The target is a bacterial 4-fold beta flower domain-containing protein: METTLYDHKGNPVCYLENDGIFYLFDGKQAGYIEENIVYAFTGHHLGWFEEGWIRDHKGRRVFYTSSATGSGPVTPTRHAKPLKASKRGPIKKEIRHRPRVKPVKSSSWSALSGEMFFYQ

The starting design is a 76-residue minibinder: MITIEELLDQIKEVFEDGKKNKKGVKEQLKHIRKELESFFDEDDADDFFEIVQRMIESNSEKILKRLLKDIKEFLQ

The predicted pose of the binder on its target:
């Protein structure tokens, strides 16, 4: 089972596999999830995955999925997914940083909605 | 107040200078932070500036190109 993540313009950016890894469509591993907490491979805490949304440290929307619920920004029409390239080999997970305190949810979009989210 | 293109050029320049000397671009980075605050609120400027720092740390042209594209699209 996979979950496709879309940015604020409806572009498919990555997909989440059952192994907890976010893959870009070129096969690169972008980040991972532990329970509902989103991390970069450098160990940086990036945000939370809840109710079909990924939100950043300020509670702003970063990605939506087909299961996104609740009030918030209107989700754009989803664009067609590209073909998935072969998955690249595993990336070493560095020691995780302590998760930040979860903020109040915002109705706005993050300026980093898209692949840039994972480069923090 | 500088133009959008001048901001993008400053980001390109700090990337190229940072390839030669990462510690030598500290003042350019302070200037870019101030310029980002003239275009974005504090929260968005923080986000973009963190990416600028990651771009310099990693010497990544991929991050540079994505960052320039995203800033341009956001402001236009």
């Amino acid at each position: 089972m996979e979950t496709t993540l879309y940015d604020h313009k409806g572009n498919p950016v990555c997909y989440l596999e059952n192994d907890g890894i976010f893959y870009l469509f070129d096969g690169k591993q972008a980040g991972y999830i532990e329970e509902n907490i989103v991390y970069a491979f450098t160990g940086h805490h990036l945000g939370w995955f809840e109710e079909g949304w990924i939100r950043d440290h300020k509670g702003r929307r970063v990605f939506y999925t087909s299961s996104a619920t609740g009030s918030g920004p209107v989700t754009p029409t989803r664009h067609a997914k590209p073909l998935k390239a072969s998955k690249r080999g595993p990336i070493k997970k560095e020691i995780r940083h302590r998760p930040r305190v979860k903020p109040v949810k915002s109705s706005s979009w993050s300026a980093l909605s898209g692949e840039m989210f994972f480069y923090q | 107040m500088i133009t959008i293109e001048e901001l993008l050029d400053q980001i390109k320049e700090v990337f190229e200078d940072g390839k030669k000397n990462k510690k030598g671009v500290k003042e350019q980075l302070k200037h870019i932070r101030k310029e980002l605050e003239s275009f974005f609120d504090e929260d968005d400027a923080d986000d973009f500036f963190e990416i600028v720092q990651r771009m310099i740390e990693s010497n990544s042209e991929k991050i540079l190109k994505r960052l320039l594209k995203d800033i341009k699209e956001f402001l236009q």

The binder meets the target with its third and fourth helices. The site combines a largely hydrophobic patch (target Ala111, Leu112, Met116 and Tyr119) with a basic edge (target Lys58 and Arg60) and other polar residues, including target Thr42, His44, Glu115 and Gln120. All structures and binding effects here are inferred by computation, not observed.

Each candidate is made from, and compared with, the parent sequence, meaning the best design so far. Residues belong to the binder unless marked as the target's.

How is affinity affected by glutamate in place of Asp47, alanine in place of Phe48 and phenylalanine in place of Ile51?

Predicted affinity decreases. In the parent's third helix, Asp47 forms salt bridges with target Lys58 and Arg60, while Phe48 and Ile51 cover the hydrophobic patch. The candidate cannot be placed reliably on the target, and no single substitution can be blamed.

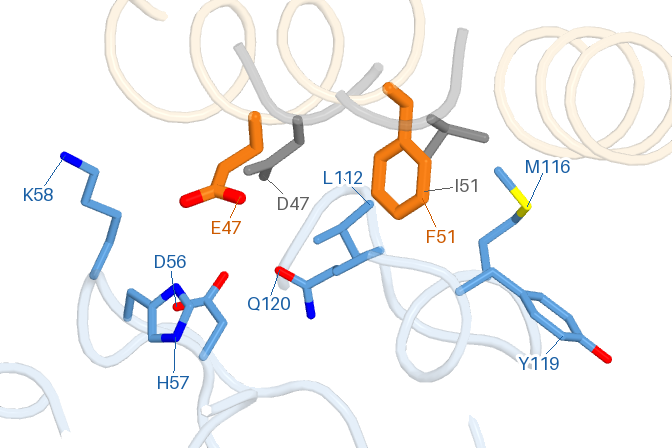
Glutamate and phenylalanine (orange) replace Asp47 and Ile51 (gray), with target residues including Lys58, Leu112 and Met116 in blue. Here and below, any dashes link polar atoms that lie close in one sampled model; the text follows the consensus of the predictions, so the two can differ.

Should valine in place of Ile51 be avoided?

Not necessarily; here it is predicted to be neutral. The smaller side chain still touches target Leu112 and Met116 but no longer reaches target Tyr119 and Gln120, suggesting that those contacts are dispensable. The parent sequence stays unchanged.

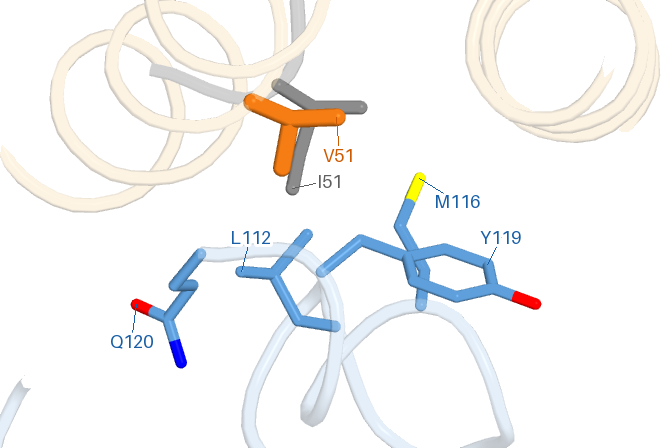
Valine in place of Ile51, with target Leu112, Met116, Tyr119 and Gln120.

Does methionine in place of Gln10 make the binder less effective?

No, it is modelled as about equally effective, and is not kept. Neither side chain at this first-helix position makes lasting contact with the target. Elsewhere, a backbone hydrogen bond from Asp43 to target Lys58 disappears without evident cost.

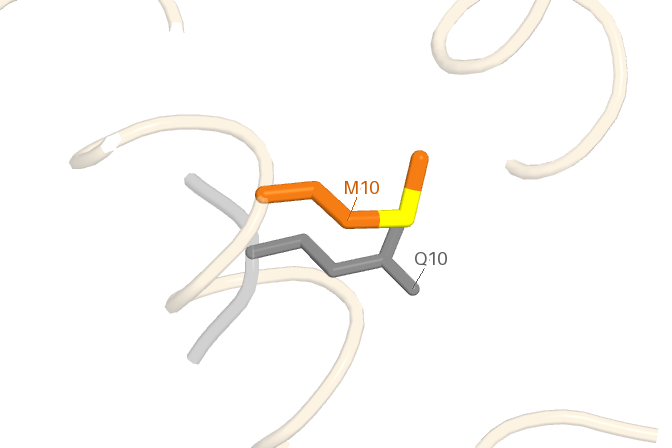
Methionine in place of Gln10, with no target residue near enough to draw.

So if I introduce methionine in place of Asp44, does binding go down?

Yes, predicted binding drops. Asp44, in the third helix, pairs with target Arg60 and rests against target Ala111. Methionine has no charge to sustain that salt bridge, a plausible cause, although its own contacts remain uncertain.

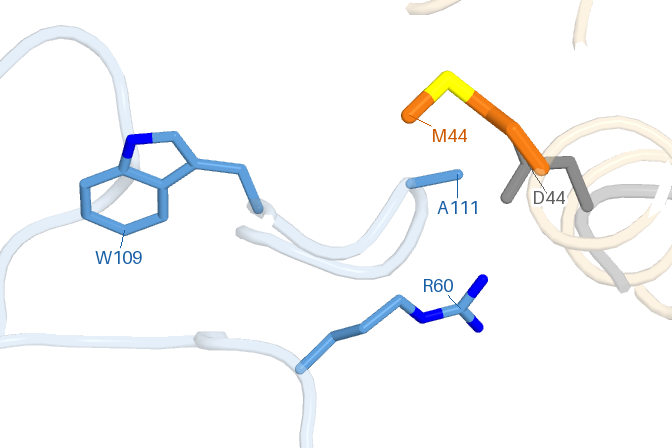
Methionine in place of Asp44, with target Arg60, Trp109 and Ala111.

Would leucine in place of Arg66 likely compromise the binder's hold?

Unlikely; the hold is predicted to tighten, and this becomes the parent sequence. The fourth-helix position gives up a salt bridge to target Glu115 but still lies against target Glu115 and Met116, now adding target Tyr119. Phe48 also reaches target Met116. A compact hydrophobic side chain seems to suit this surface better than a long, charged one.

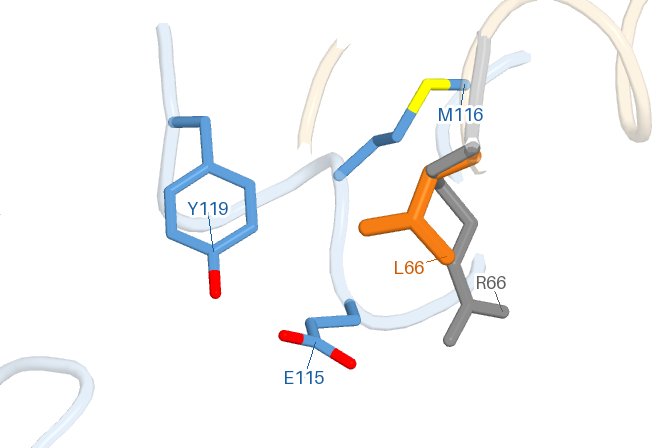
Leucine in place of Arg66, with target Glu115, Met116 and Tyr119.

Is the candidate with glutamate in place of both Asp46 and Asp70, and alanine in place of Glu50, a gain, a loss or neutral?

A predicted gain, and all three substitutions carry forward. In the third helix, the longer Glu46 forms a salt bridge with target Lys58 that aspartate did not, while position 50 lets go of target Gln120. Position 70, in the fourth helix, stays against target Met116. Arg54 gains packing with target Thr42 and Tyr119, and Leu66 leaves target Met116. The new bridge may help, but this candidate does not isolate it.

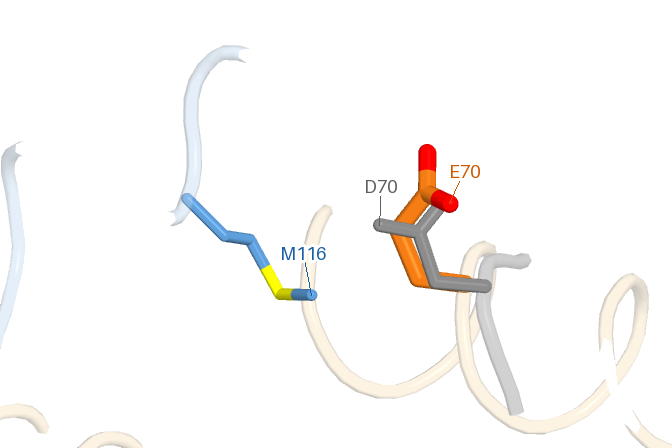
Glutamate in place of Asp70, with target Met116.

What does glycine in place of Phe74 do to affinity?

Computed affinity falls sharply. The ring, near the end of the fourth helix, covers target Ala111, whereas glycine makes no stable contact. Glycine may also loosen the helix.

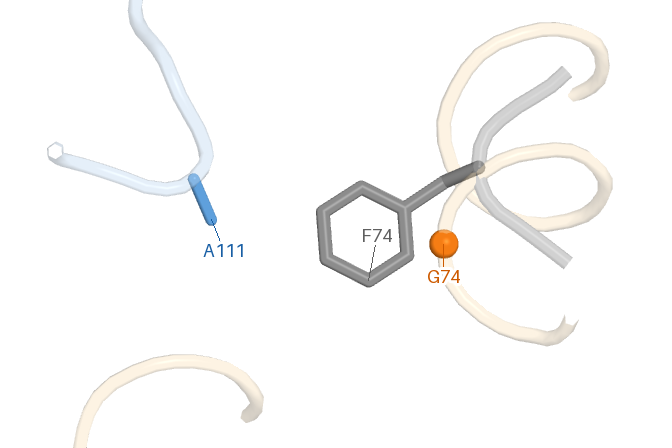
Glycine in place of Phe74, with target Ala111.

Should I avoid combining glutamine in place of Arg54, lysine in place of Leu66 and isoleucine in place of Glu70?

Yes, predicted binding drops steeply. Arg54, in the third helix, hydrogen-bonds to target His44 and the backbone of target Gln120; glutamine makes neither bond. Lys66 pairs with target Glu115 but leaves target Tyr119. Ile70 still touches target Met116, though Phe48 and Leu67 no longer do. Any of these losses could contribute.

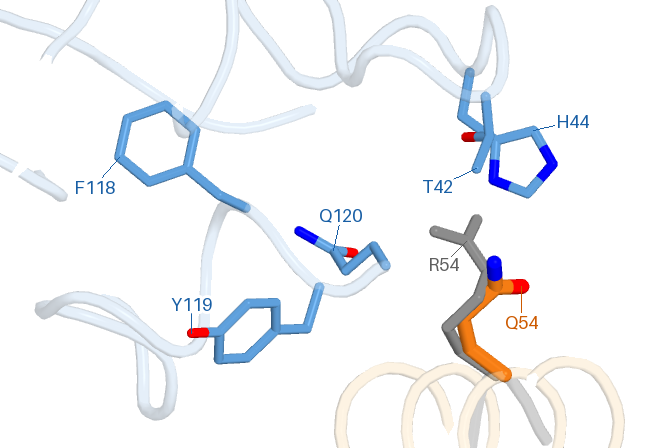
Glutamine in place of Arg54, with target Thr42, His44, Tyr119 and Gln120.

Does phenylalanine in place of Leu66 render the binder less effective?

Yes, far less effective in the prediction. Leucine fits against target Glu115 and Tyr119, but with phenylalanine no dependable bound arrangement emerges. The ring may be too bulky.

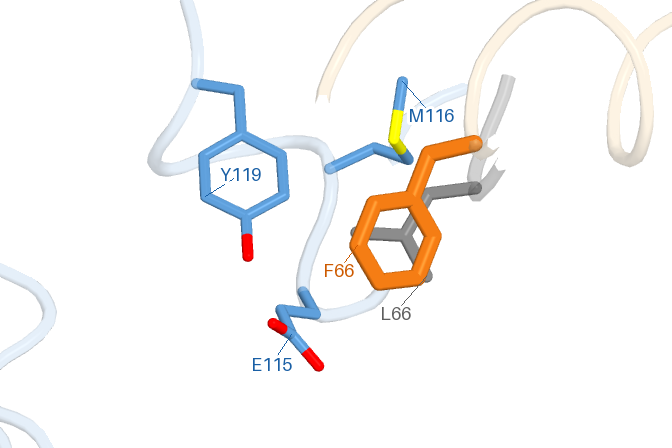
Phenylalanine in place of Leu66, with target Glu115, Met116 and Tyr119.

If I put lysine in place of Arg54, does binding go down?

Yes, modelled binding drops greatly. Lysine touches only target Tyr119, losing both hydrogen bonds and the packing against target Thr42 and Gln120. Since the charge is unchanged, arginine's reach and branched hydrogen-bonding tip are probably what matter.

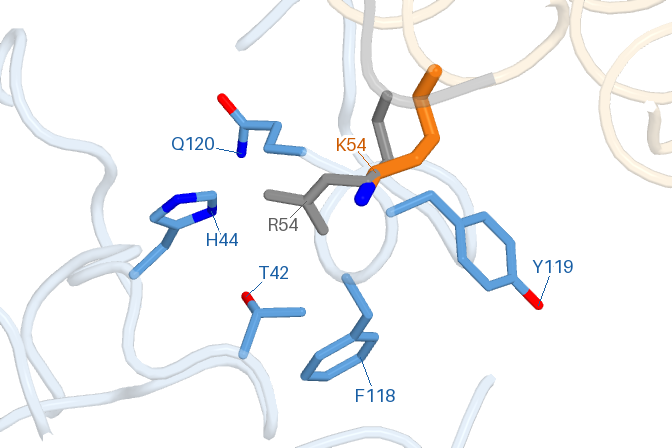
Lysine in place of Arg54, with target Thr42, His44, Tyr119 and Gln120.

Would histidine in place of Asp44, with valine in place of both Glu46 and Leu67, compromise the hold?

Yes, it is expected to weaken severely. The substitutions remove acidic partners of target Arg60 and Lys58 and shorten a fourth-helix side chain that meets target Met116. The modelled complex is too uncertain to show the new contacts.

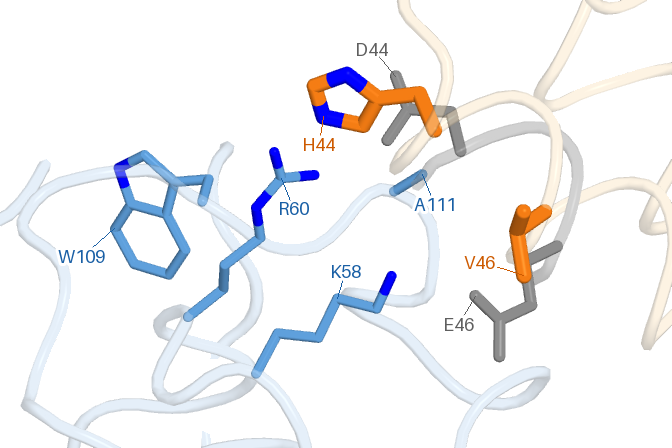
Histidine in place of Asp44 and valine in place of Glu46, with target Lys58, Arg60 and Ala111.

Is arginine in place of Ser38, with leucine in place of Val52 and asparagine in place of Arg54, a gain, a loss or neutral?

A predicted loss. Positions 38 and 52, in the second and third helices, make no lasting target contact before or after. Asn54 exchanges arginine's network for a hydrogen bond to the backbone of target Tyr119. That is the likeliest cause, though effects within the binder cannot be excluded.

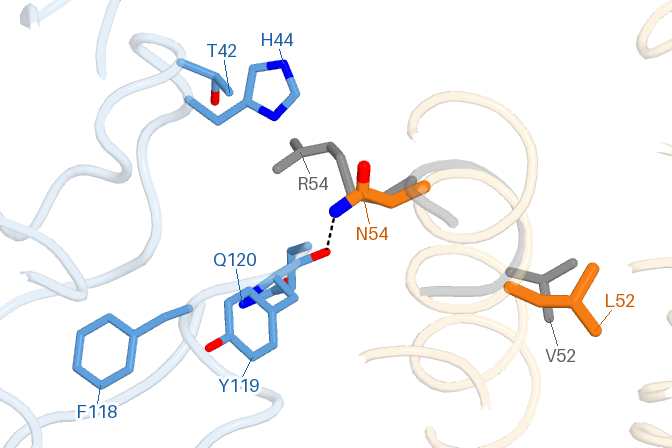
Asparagine in place of Arg54 and leucine in place of Val52, with target His44, Tyr119 and Gln120.

How does affinity respond to tyrosine in place of both Arg54 and Glu70, plus phenylalanine in place of Leu67?

Predicted affinity decreases greatly. Phe67 and Tyr70 stay against target Met116, and Tyr70 adds packing on target Ala111 and a hydrogen bond to its backbone. However, Tyr54 retains only target Tyr119, Phe48 leaves target Met116, and Ile51 leaves target Tyr119 and Gln120. The additions apparently cannot compensate.

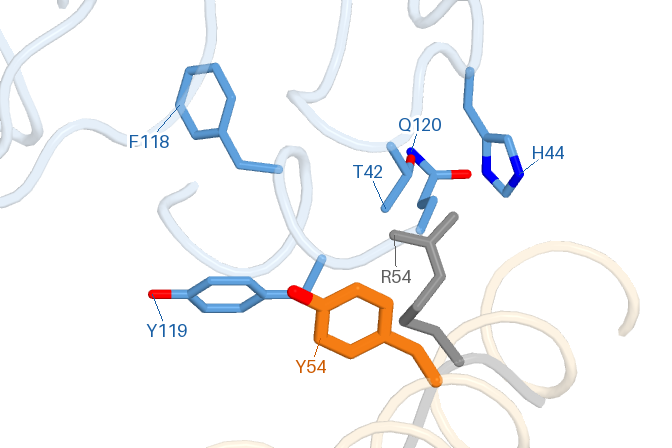
Tyrosine in place of Arg54, with target Thr42, His44, Tyr119 and Gln120.

Should glutamate in place of Asp44, alanine in place of Lys62 and serine in place of Leu66 be avoided as a set?

Yes, computed binding drops sharply. Glu44 touches target Ala111 but misses target Arg60. In the fourth helix, Ala62 loses lysine's salt bridge to target Glu115 and hydrogen bond to target Tyr119, along with possible repulsion from target Lys28. Ser66 only grazes target Met116 and Tyr119. Asp43 also takes over Asp47's bridge to target Lys58, and Arg54 leaves target Thr42, so the cause may be shared.

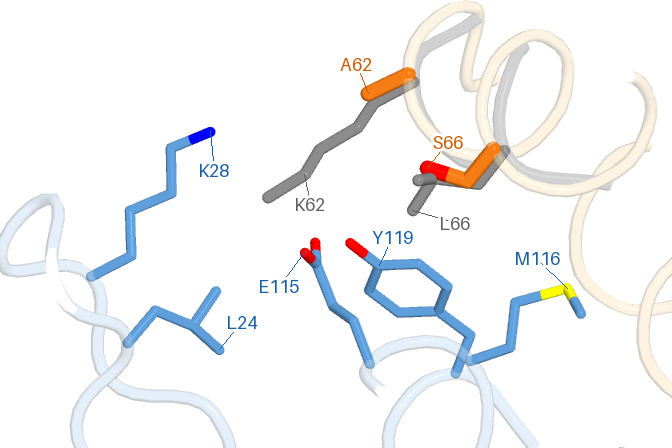
Serine in place of Leu66 and alanine in place of Lys62, with target Lys28, Glu115, Met116 and Tyr119.

Does valine in place of Leu67, on its own, make the binder less effective?

Yes, it is predicted to be less effective. Valine still meets target Met116, but Phe48 loses target Leu112. The longer leucine may support the surrounding hydrophobic packing.

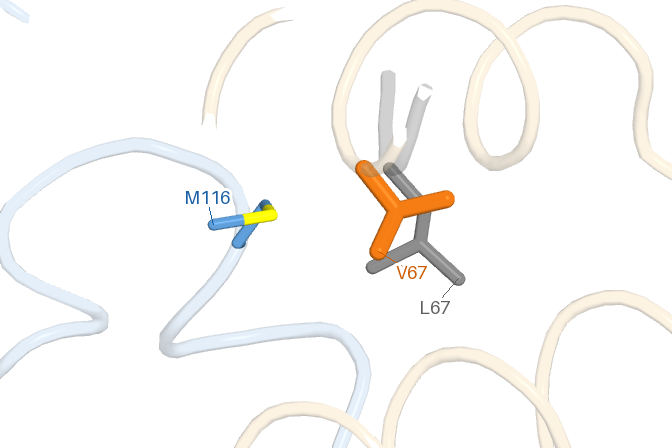
Valine in place of Leu67, with target Met116.

So if I introduce alanine in place of Glu46, does binding go down?

Yes, it is expected to drop. The salt bridge to target Lys58 disappears, and Arg54 slips off target Thr42. This supports the inference that Glu46 contributes to the gain seen when it is introduced.

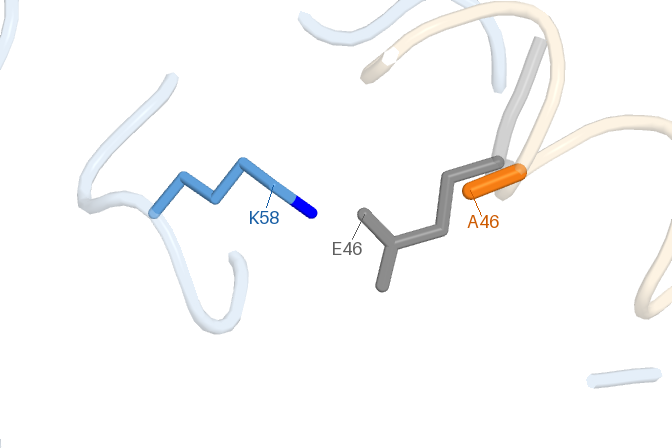
Alanine in place of Glu46, with target Lys58.

Would valine in place of Ile51 compromise the hold of the current parent sequence?

Unlikely; the modelled hold tightens, and valine is carried forward. It keeps target Leu112 while giving up target Met116, Tyr119 and Gln120, so its contacts do not explain the gain. The same substitution is neutral in the starting design, suggesting that its value depends on its neighbours.

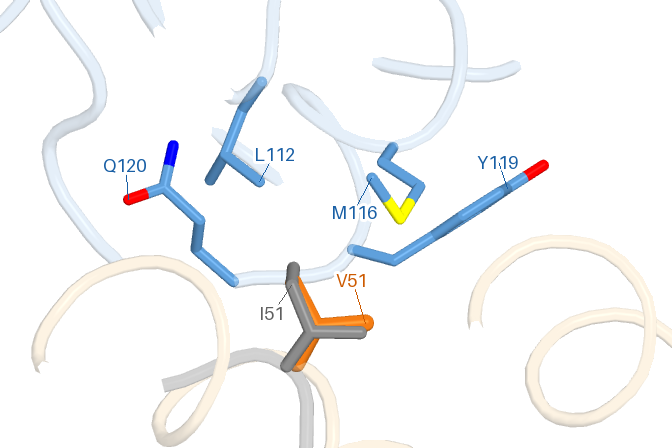
Valine in place of Ile51, with target Leu112, Met116, Tyr119 and Gln120.

With Val51 present, is phenylalanine in place of Leu66 a gain, a loss or neutral?

A large predicted loss. Both side chains touch target Glu115, Met116 and Tyr119, so the contacts offer no explanation. The rigid ring may simply fit less well.

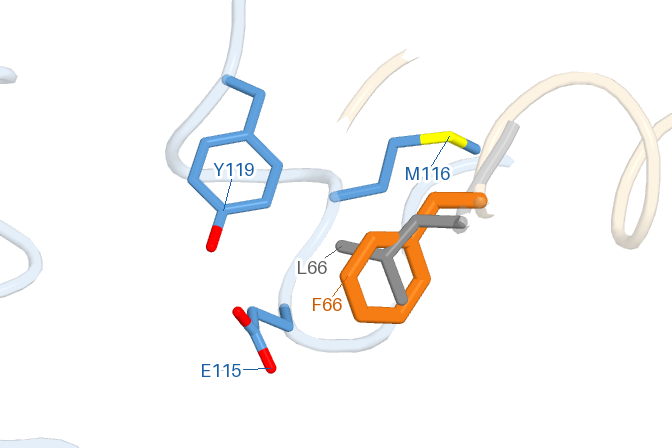
Phenylalanine in place of Leu66, with target Glu115, Met116 and Tyr119.

The best design overall carries Glu46, Ala50, Val51, Leu66 and Glu70. It is predicted to bind far better than the start, with a confidently modelled interface.

Its sequence is: MITIEELLDQIKEVFEDGKKNKKGVKEQLKHIRKELESFFDEDDAEDFFAVVQRMIESNSEKILKLLLKEIKEFLQ

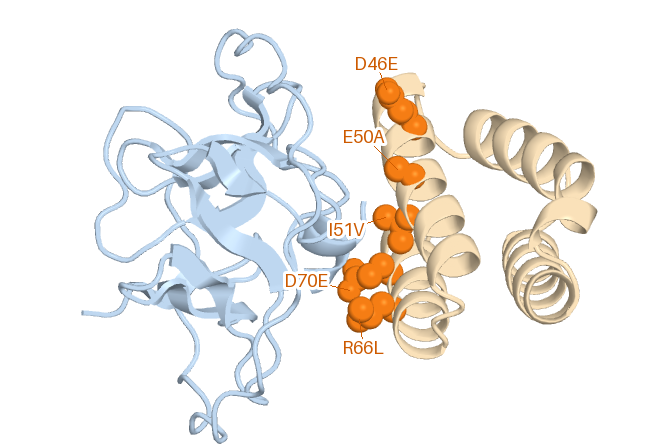
The final complex, with the target pale blue, the binder pale orange and the substituted side chains as orange spheres.

What does this target want from a binder?

The predictions favor acidic residues facing target Lys58 and Arg60, here Asp44, Glu46 and Asp47. They favor arginine at 54, hydrogen-bonding near target Thr42 and Gln120, and the best design retains Lys62 beside target Glu115 and Tyr119. Across the hydrophobic patch they favor Phe48 and Phe74, leucines at 66 and 67 and, in the improved background, valine at 51, although Asp47, Phe48 and Lys62 are never varied alone.

They disfavor removing those acids, replacing Arg54 even with lysine, putting phenylalanine at 66, shortening Leu67 or stripping the ring from position 74.